# Side-chain chemistry at a helical face of an anti-sigma factor antagonist

## The site and the starting helices

The chemical problem at this site was to cover a surface of two kinds. Glycine, alanine and serine lay among larger hydrophobic residues, bordered by positively charged arginine and lysine. A binder had to supply nonpolar bulk while accommodating those charges. The target was an anti-sigma factor antagonist from the Terrabacteria group, possibly a single domain of it, and the starting design was an 86-residue minibinder that met it with two helices.

Target sequence: MTAATTRRERDADRPGSATAATGDRTMEIVIEPQNDGTAVVSLDGRLDFVTAGAVRQRIVETIKDGHEKLVVDLVSVPFIDSSGLGALIGGLKAARSAGGDLRIARVPEQTKVVLALTTLDRVFTAYPSVDDAMTGYAS

Starting binder sequence: MSKKELKKYLKKELKKLKIYQKEFQKDIKEFLEEIDEREEKMEDGDSEELKLMKKALKKFLKALNENFEKEIKKIKKQIKKLEEEE

Predicted complex (target, then binder):
């Protein structure tokens, strides 16, 4: 009776709610350095306030390792919030400070809408494919 | 997880959110400074794209802060509820 009521409320908050989603800790980050000195950052999972710090840190570390020309592949990111966009902006700033750039590729439709509504589509260069984003770096 | 352990976890999460909020604000503010410097170098007033980019980043900075404050408030409320229960 005692903790069960508190646990039930917490359980109801956890599955799929915005509050429980901010507690979701699942994000896989794969860094694939390329032959031309660039790197592809593949994200798989929600990019929200739970995961944004780790994503930002991993991008900054990749830049410090000498890969300042980045493509972030968003095809497997079904949800992004303001903290996730904040992480990408932090990565972009770090890449530009290192003399490189950060491009986004395969942006899901819902994320395209978020970028347009926030007008951050003026800040990020989005590409329909990773290959398209990489072509600009090869010149 | 006990109530004591949950409260400790939430306090740790609260501290992390406050750190991330400051880091992201700093990133955006530094980006705005970089754009200001580029805008200063443009002579003929055709810096319209940079002005639009600044407007977007300033609007986003406000929204980001509001969202972090909302999440912080939610966690503080959860901690307070646990303290009222023991």
């Amino acid at each position: 009776m005692t903790a069960a009521t508190t646990r039930r409320e917490r359980d109801a908050d956890r599955p799929g709610s915005a509050t429980a989603a901010t507690g979701d800790r699942t994000m896989e980050i794969v860094i694939e350095p390329q032959n031309d000195g660039t790197a592809v950052v593949s994200l798989d999972g929600r990019l929200d306030f739970v995961t944004a710090g780790a994503v930002r840190q991993r991008i900054v570390e990749t830049i410090k390792d000498g890969h300042e020309k980045l493509v972030v592949d968003l095809v497997s990111v079904p949800f992004i919030d303001s903290s996730g966009l904040g992480a990408l902006i932090g990565g972009l700033k770090a890449a530009r400070s290192a003399g490189g750039d950060l491009r986004i590729a395969r942006v899901p439709e819902q994320t395209k809408v978020v970028l347009a509504l926030t007008t951050l589509d003026r800040v990020f260069t989005a590409y329909p494919s990773v290959d398209d984003a990489m072509t600009g770096y090869a010149s | 997880m006990s109530k004591k352990e949950l409260k400790k976890y939430l306090k740790k999460e609260l501290k992390k959110l406050k750190i991330y909020q400051k880091e992201f604000q700093k990133d955006i503010k530094e980006f705005l400074e970089e754009i200001d410097e580029r805008e200063e170098k443009m002579e003929d007033g055709d810096s319209e794209e940079l002005k639009l980019m600044k407007k977007a980043l300033k609007k986003f900075l406000k929204a980001l802060n509001e969202n972090f404050e909302k999440e912080i408030k939610k966690i503080k409320k959860q901690i307070k509820k646990l303290e009222e229960e023991e």

All structures and binding changes described here were predicted by a computational model, not observed. At each step, one swap was made in the best design so far, the incumbent, and the variant was compared with it.

## Aromatic contacts and the periphery

The first step was F24E, in the binder's first helix, where Phe24 had lain across target Ala52, Arg56, Ser83, Gly86 and Ala87. The predicted effect on binding was strongly negative. Glutamate reached only Ser83 and Gly86, and binder Glu34 lost its salt bridge to target Arg96. Small residues leave room for a broad ring to lie close to a helix, and a narrow, charged side chain probably covered that space poorly.

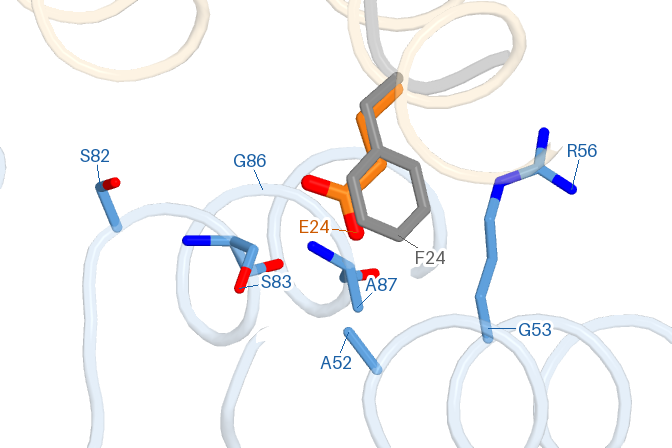
F24E beside target Ala52, Arg56, Ser83, Gly86 and Ala87, with the old side chain gray, the new one orange and target residues blue. Each close-up shows one of several predicted models, with close polar atoms joined by dashes; only those that persist from model to model count as bonds in the text.

F68Y added a hydroxyl to a ring in the binder's second helix that had rested against target Ser83. The swap was expected to weaken the complex greatly. Tyrosine only grazed Ser83, while binder Leu64 lost its packing on target Ser82 and binder Asn67 its hydrogen bond to the same serine. The hydroxyl may have been hard to accommodate without disturbing these neighbors.

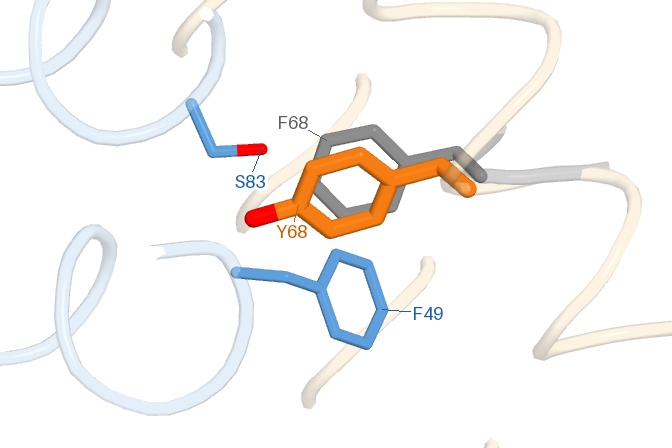
F68Y near target Phe49 and Ser83, with the old binder superimposed on the new pose.

M53E replaced a second-helix methionine that had brushed target Arg122 and Val123. According to the model, it probably impaired recognition of the target. Glutamate kept only a glancing contact with Arg122, and the salt bridge from binder Glu34 to target Arg96 disappeared. The new charge thus had no evident partner, which may have made it costly in this setting.

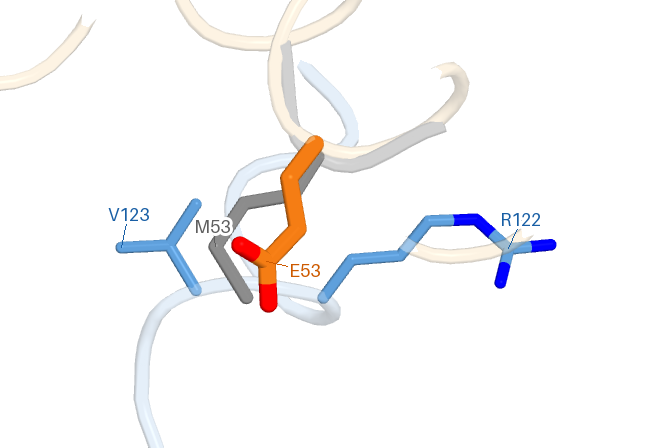
M53E beside target Arg122 and Val123.

K4R changed a lysine near the start of the binder's first helix that had made no lasting contact with the target. The variant was expected to bind about as tightly as the incumbent. Arginine made no lasting contact either, as suited a like-for-like exchange away from the interface. The starting design remained the incumbent.

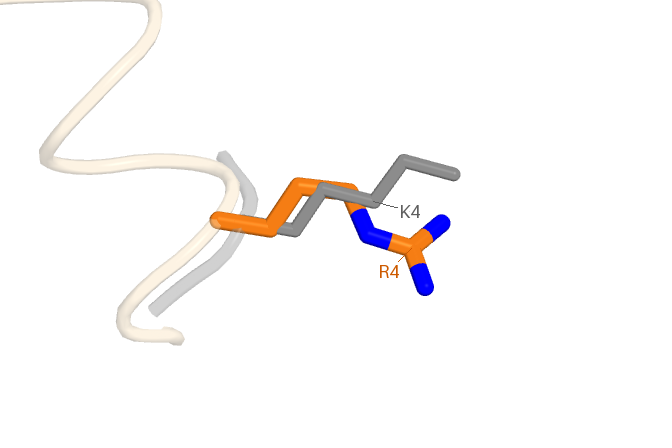
K4R, with no target residue near enough to be drawn.

## Along the target helix from Ser82 to Lys93

F31L reduced a first-helix side chain that had touched target Ile89, Leu92, Lys93 and Arg96. Set against the incumbent, the variant was predicted to bind more tightly. Leucine retained Leu92 and Lys93, and binder Ile28 now packed against target Ile89. The smaller hydrophobic group may have let the helices fit together better, with a neighbor taking over part of the ring's work. F31L was carried forward.

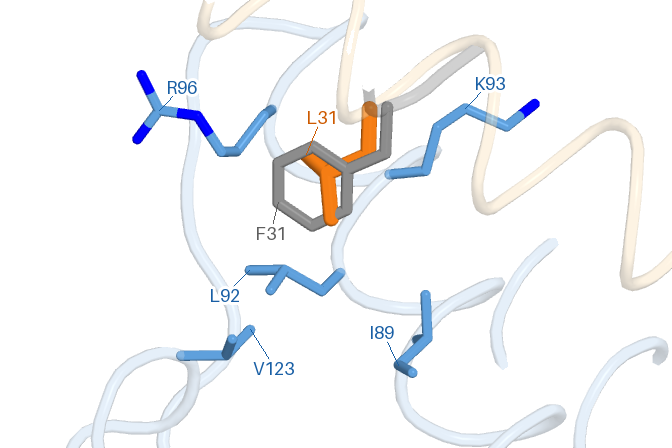
F31L among target Ile89, Leu92, Lys93, Arg96 and Val123.

N67D altered the second-helix asparagine that had hydrogen-bonded to target Ser82. Predicted binding moved upward. Aspartate preserved that bond and also lay against target Phe49. A carboxylate is a good acceptor for a serine hydroxyl, so a firmer bond from a side chain of similar size was a plausible explanation. The design bearing both F31L and N67D became the incumbent.

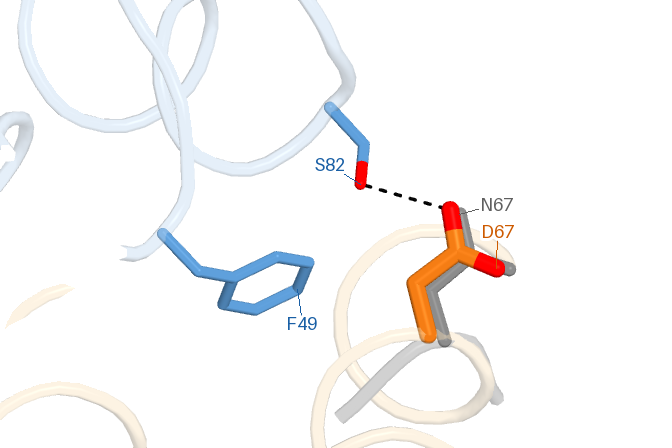
N67D beside target Phe49 and Ser82.

F24E was then made in this new background, where the binder's ring still covered target Ala52, Arg56, Ser83, Gly86 and Ala87. Its computed effect on binding was negative, though less severe than before. Glutamate again touched only Ser83 and Gly86, this time with a hydrogen bond to the serine. That bond apparently could not repay the loss of nonpolar coverage, and Phe24 stayed.

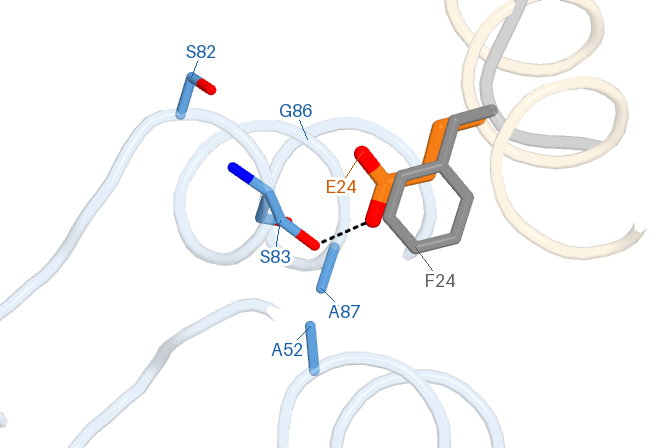
F24E near target Ala52, Ser82, Ser83, Gly86 and Ala87, with the old binder superimposed on the new pose.

## Around target Arg96

E34M removed the charge from a first-helix glutamate that had both packed against target Arg96 and formed a salt bridge with it. The swap was expected to leave the complex essentially unchanged. Methionine kept the packing without the bridge, suggesting that this ion pair contributed little on balance, as is common where water competes for the charges. The incumbent was retained.

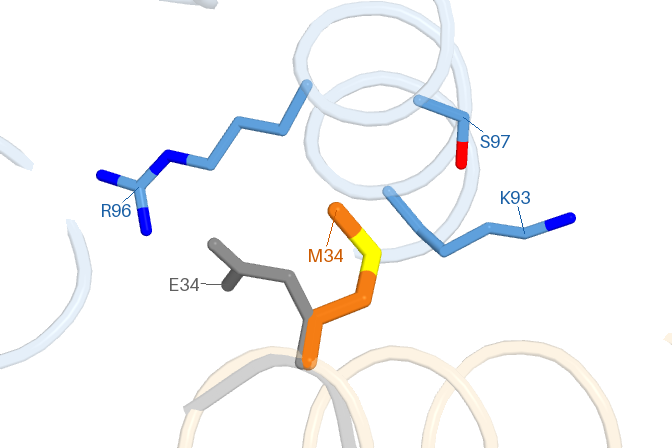
E34M near target Lys93, Arg96 and Ser97.

M53E was also repeated, with binder Met53 now resting on target Arg122. In the model, it probably left recognition intact. This time glutamate formed a salt bridge with target Arg96 and touched Val123; binder Leu31 gained packing on Arg96 as binder Glu34 lost it. Finding a charged partner may have offset the cost seen earlier, so the effect of this swap seemed to depend on its background. It was not adopted.

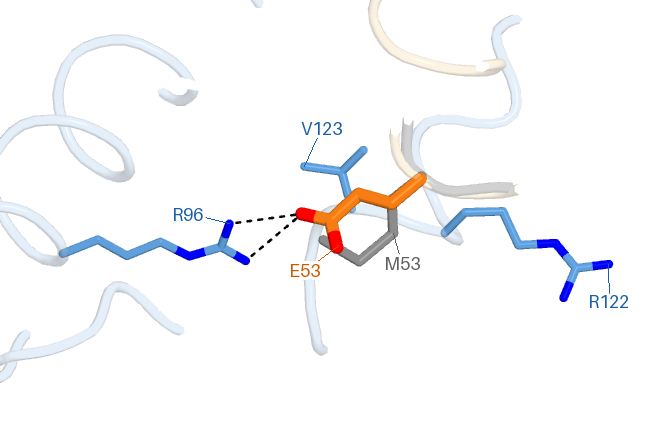
M53E among target Arg96, Arg122 and Val123.

## The Phe49 loop and the charged border

F68I put a branched aliphatic group in place of the binder ring that, in this incumbent, packed against Phe49 in a target loop. The variant was expected to bind more weakly. Isoleucine found no stable contact, and the binder shifted. Its Phe24 left target Ala52, Arg56 and Ser83, while its Tyr20 moved onto Ala52 and Ser83, hydrogen-bonding to the serine's backbone. The ring at position 68 therefore seemed to help locate the whole binder.

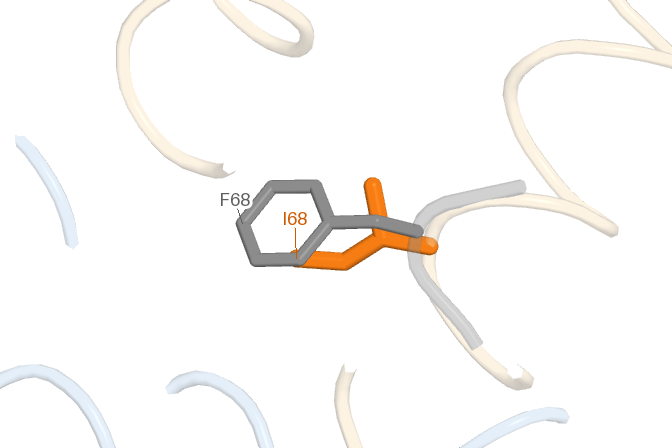
F68I, with the old binder superimposed on the new pose and no target residue near enough to be drawn.

D27T changed a first-helix aspartate that had formed salt bridges with target Arg56 and Lys93 and packed against Gly90 and Lys93. Compared with the incumbent, the variant was predicted to bind far more weakly. The model could not place it reliably on the target, so no new contacts could be assigned. A neutral, branched threonine presumably could not replace a charge shared between two basic side chains.

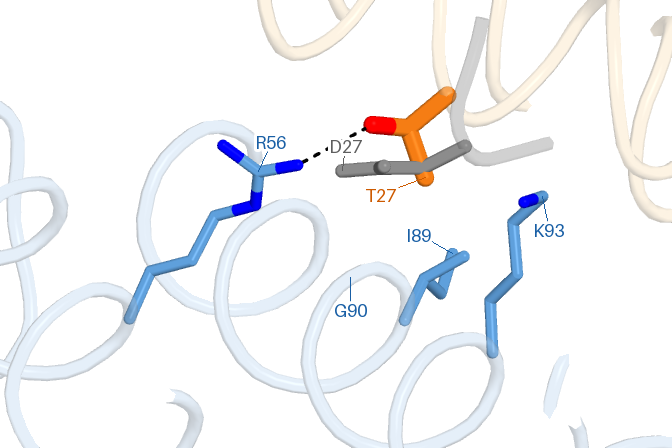
D27T with target Arg56, Ile89, Gly90 and Lys93.

R38E reversed the charge of a first-helix arginine that had sat near the similarly charged target Arg96. Predicted binding moved in neither direction to any clear extent. Glu38 formed a salt bridge with Arg96, while binder Glu34 gave up its packing there and hydrogen-bonded to target Ser97. Even turning repulsion into attraction seemed to matter little at this edge, and Arg38 was kept.

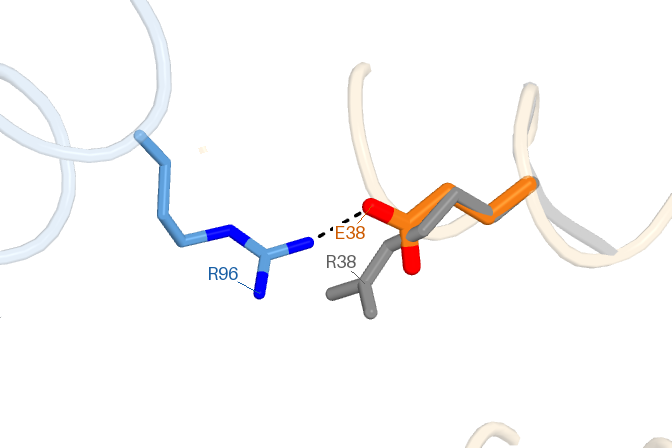
R38E beside target Arg96, with the old binder superimposed on the new pose.

E49Q neutralized a second-helix glutamate that, in the incumbent, only skimmed target Arg122. The modelled effect on binding was neutral. Glutamine made no persistent contact, and there had probably been little to lose. The swap was set aside.

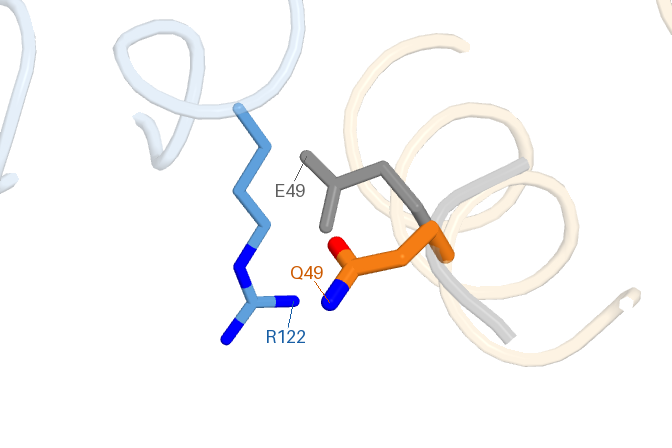
E49Q near target Arg122.

E34A shortened the binder glutamate that had packed and paired with target Arg96. It was expected to leave the strength of the complex much as it was. Alanine no longer engaged the target at all. Together with E34M, this suggested that neither the charge nor the packing at position 34 was essential, although the incumbent kept its glutamate.

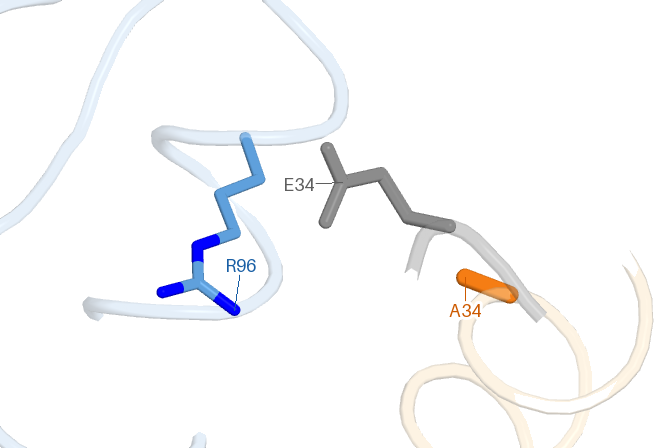
E34A near target Arg96.

## The contact face of the binder's second helix

F68L exchanged the binder ring lying against target Phe49 for leucine. By the model's account, this probably impaired recognition severely. Leucine scarcely reached target Ser83, and the binder shifted, taking its Phe24 away from target Ala52, Arg56 and Ala87. With tyrosine and isoleucine also disfavored, neither aromaticity nor hydrophobicity alone appeared sufficient; the position seemed to need phenylalanine's flat, wholly nonpolar ring.

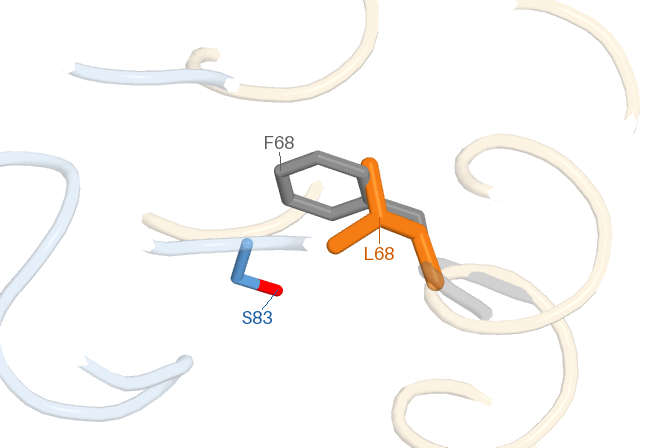
F68L near target Ser83, with the old binder superimposed on the new pose.

A56N enlarged a binder alanine that had packed against Thr119 in a target loop. The variant was expected to bind much more weakly than the incumbent. Asparagine kept the contact and added a hydrogen bond to Thr119, but binder Leu31 lost target Lys93, and binder Glu34 lost both its packing and its salt bridge with Arg96. The extra bulk may have wedged the partners apart at a cost exceeding the value of the new bond.

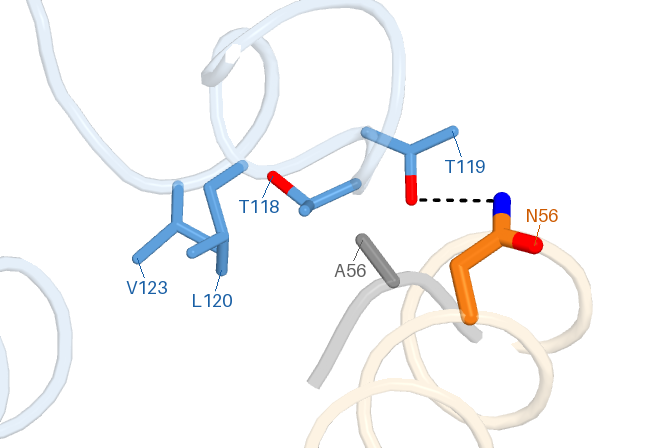
A56N among target Thr118, Thr119, Leu120 and Val123.

F60T replaced the binder ring that had nestled among target Ser82, Leu85, Gly86, Ile89 and Leu120. Against the incumbent, the variant's computed binding was far weaker. Threonine touched only Leu120, and the binder changed position: its Phe24 lost target Ala52, Arg56 and Ser83, while its Tyr20 hydrogen-bonded to the backbone of Ser83 and Ala87. A small polar residue probably left this largely hydrophobic hollow unfilled, removing an anchor.

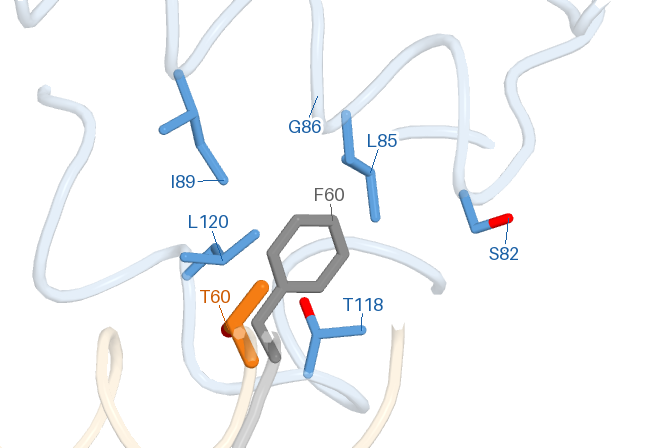
F60T among target Ser82, Leu85, Gly86, Ile89, Thr118 and Leu120.

E71P introduced proline where a binder glutamate had leaned against target Phe49. Predicted binding went sharply downward. Proline held no contact with the target, and binder Glu23 lost its salt bridge to target Arg56. Because proline lacks the backbone hydrogen that a helix uses, distortion was a likely cause, and the result did not show that glutamate itself was required.

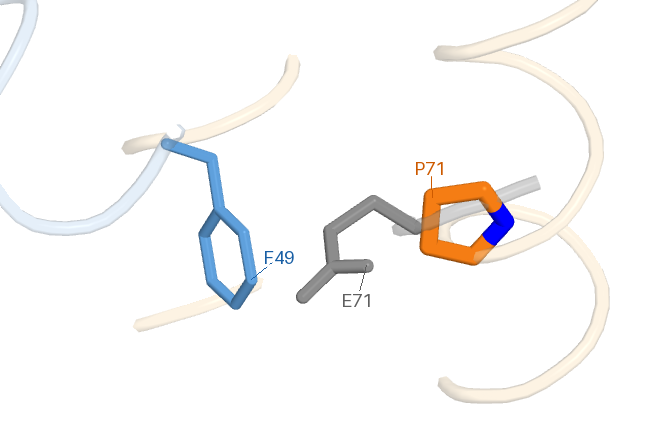
E71P near target Phe49.

## The interface as a whole

The best design carried F31L and N67D. It was predicted to bind far better than the starting design, and its interface was modelled with confidence.

Final binder sequence: MSKKELKKYLKKELKKLKIYQKEFQKDIKELLEEIDEREEKMEDGDSEELKLMKKALKKFLKALNEDFEKEIKKIKKQIKKLEEEE

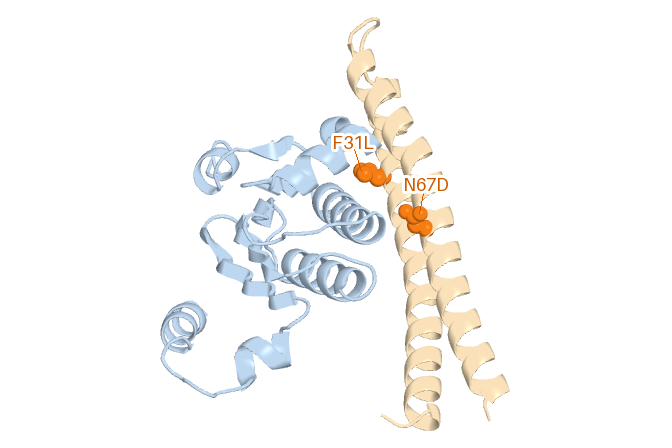
The final complex, with the target pale blue, the binder pale orange and the side chains that differ from the start shown as orange spheres.

The predictions favored an interface carried by three binder phenylalanines: Phe24 over the small residues around target Gly86, Phe60 in the hollow by target Leu85, Ile89 and Leu120, and Phe68 against target Phe49. Around these, they favored a short acid at binder position 27 between target Arg56 and Lys93, aspartate at 67 to hydrogen-bond with target Ser82, leucine over phenylalanine at 31 against target Leu92 and Lys93, and a small residue at 56 facing target Thr119.

Binder positions 4, 34, 38 and 49 tolerated the swaps tried, glutamate at 53 was tolerated only when it found a partner, and additional salt bridges to target Arg96 brought no predicted gain. The model argued against shrinking the anchoring rings or making them polar, neutralizing Asp27, enlarging Ala56 and placing proline in the helix at 71. Above all, it favored preserving close packing over gaining an isolated hydrogen bond.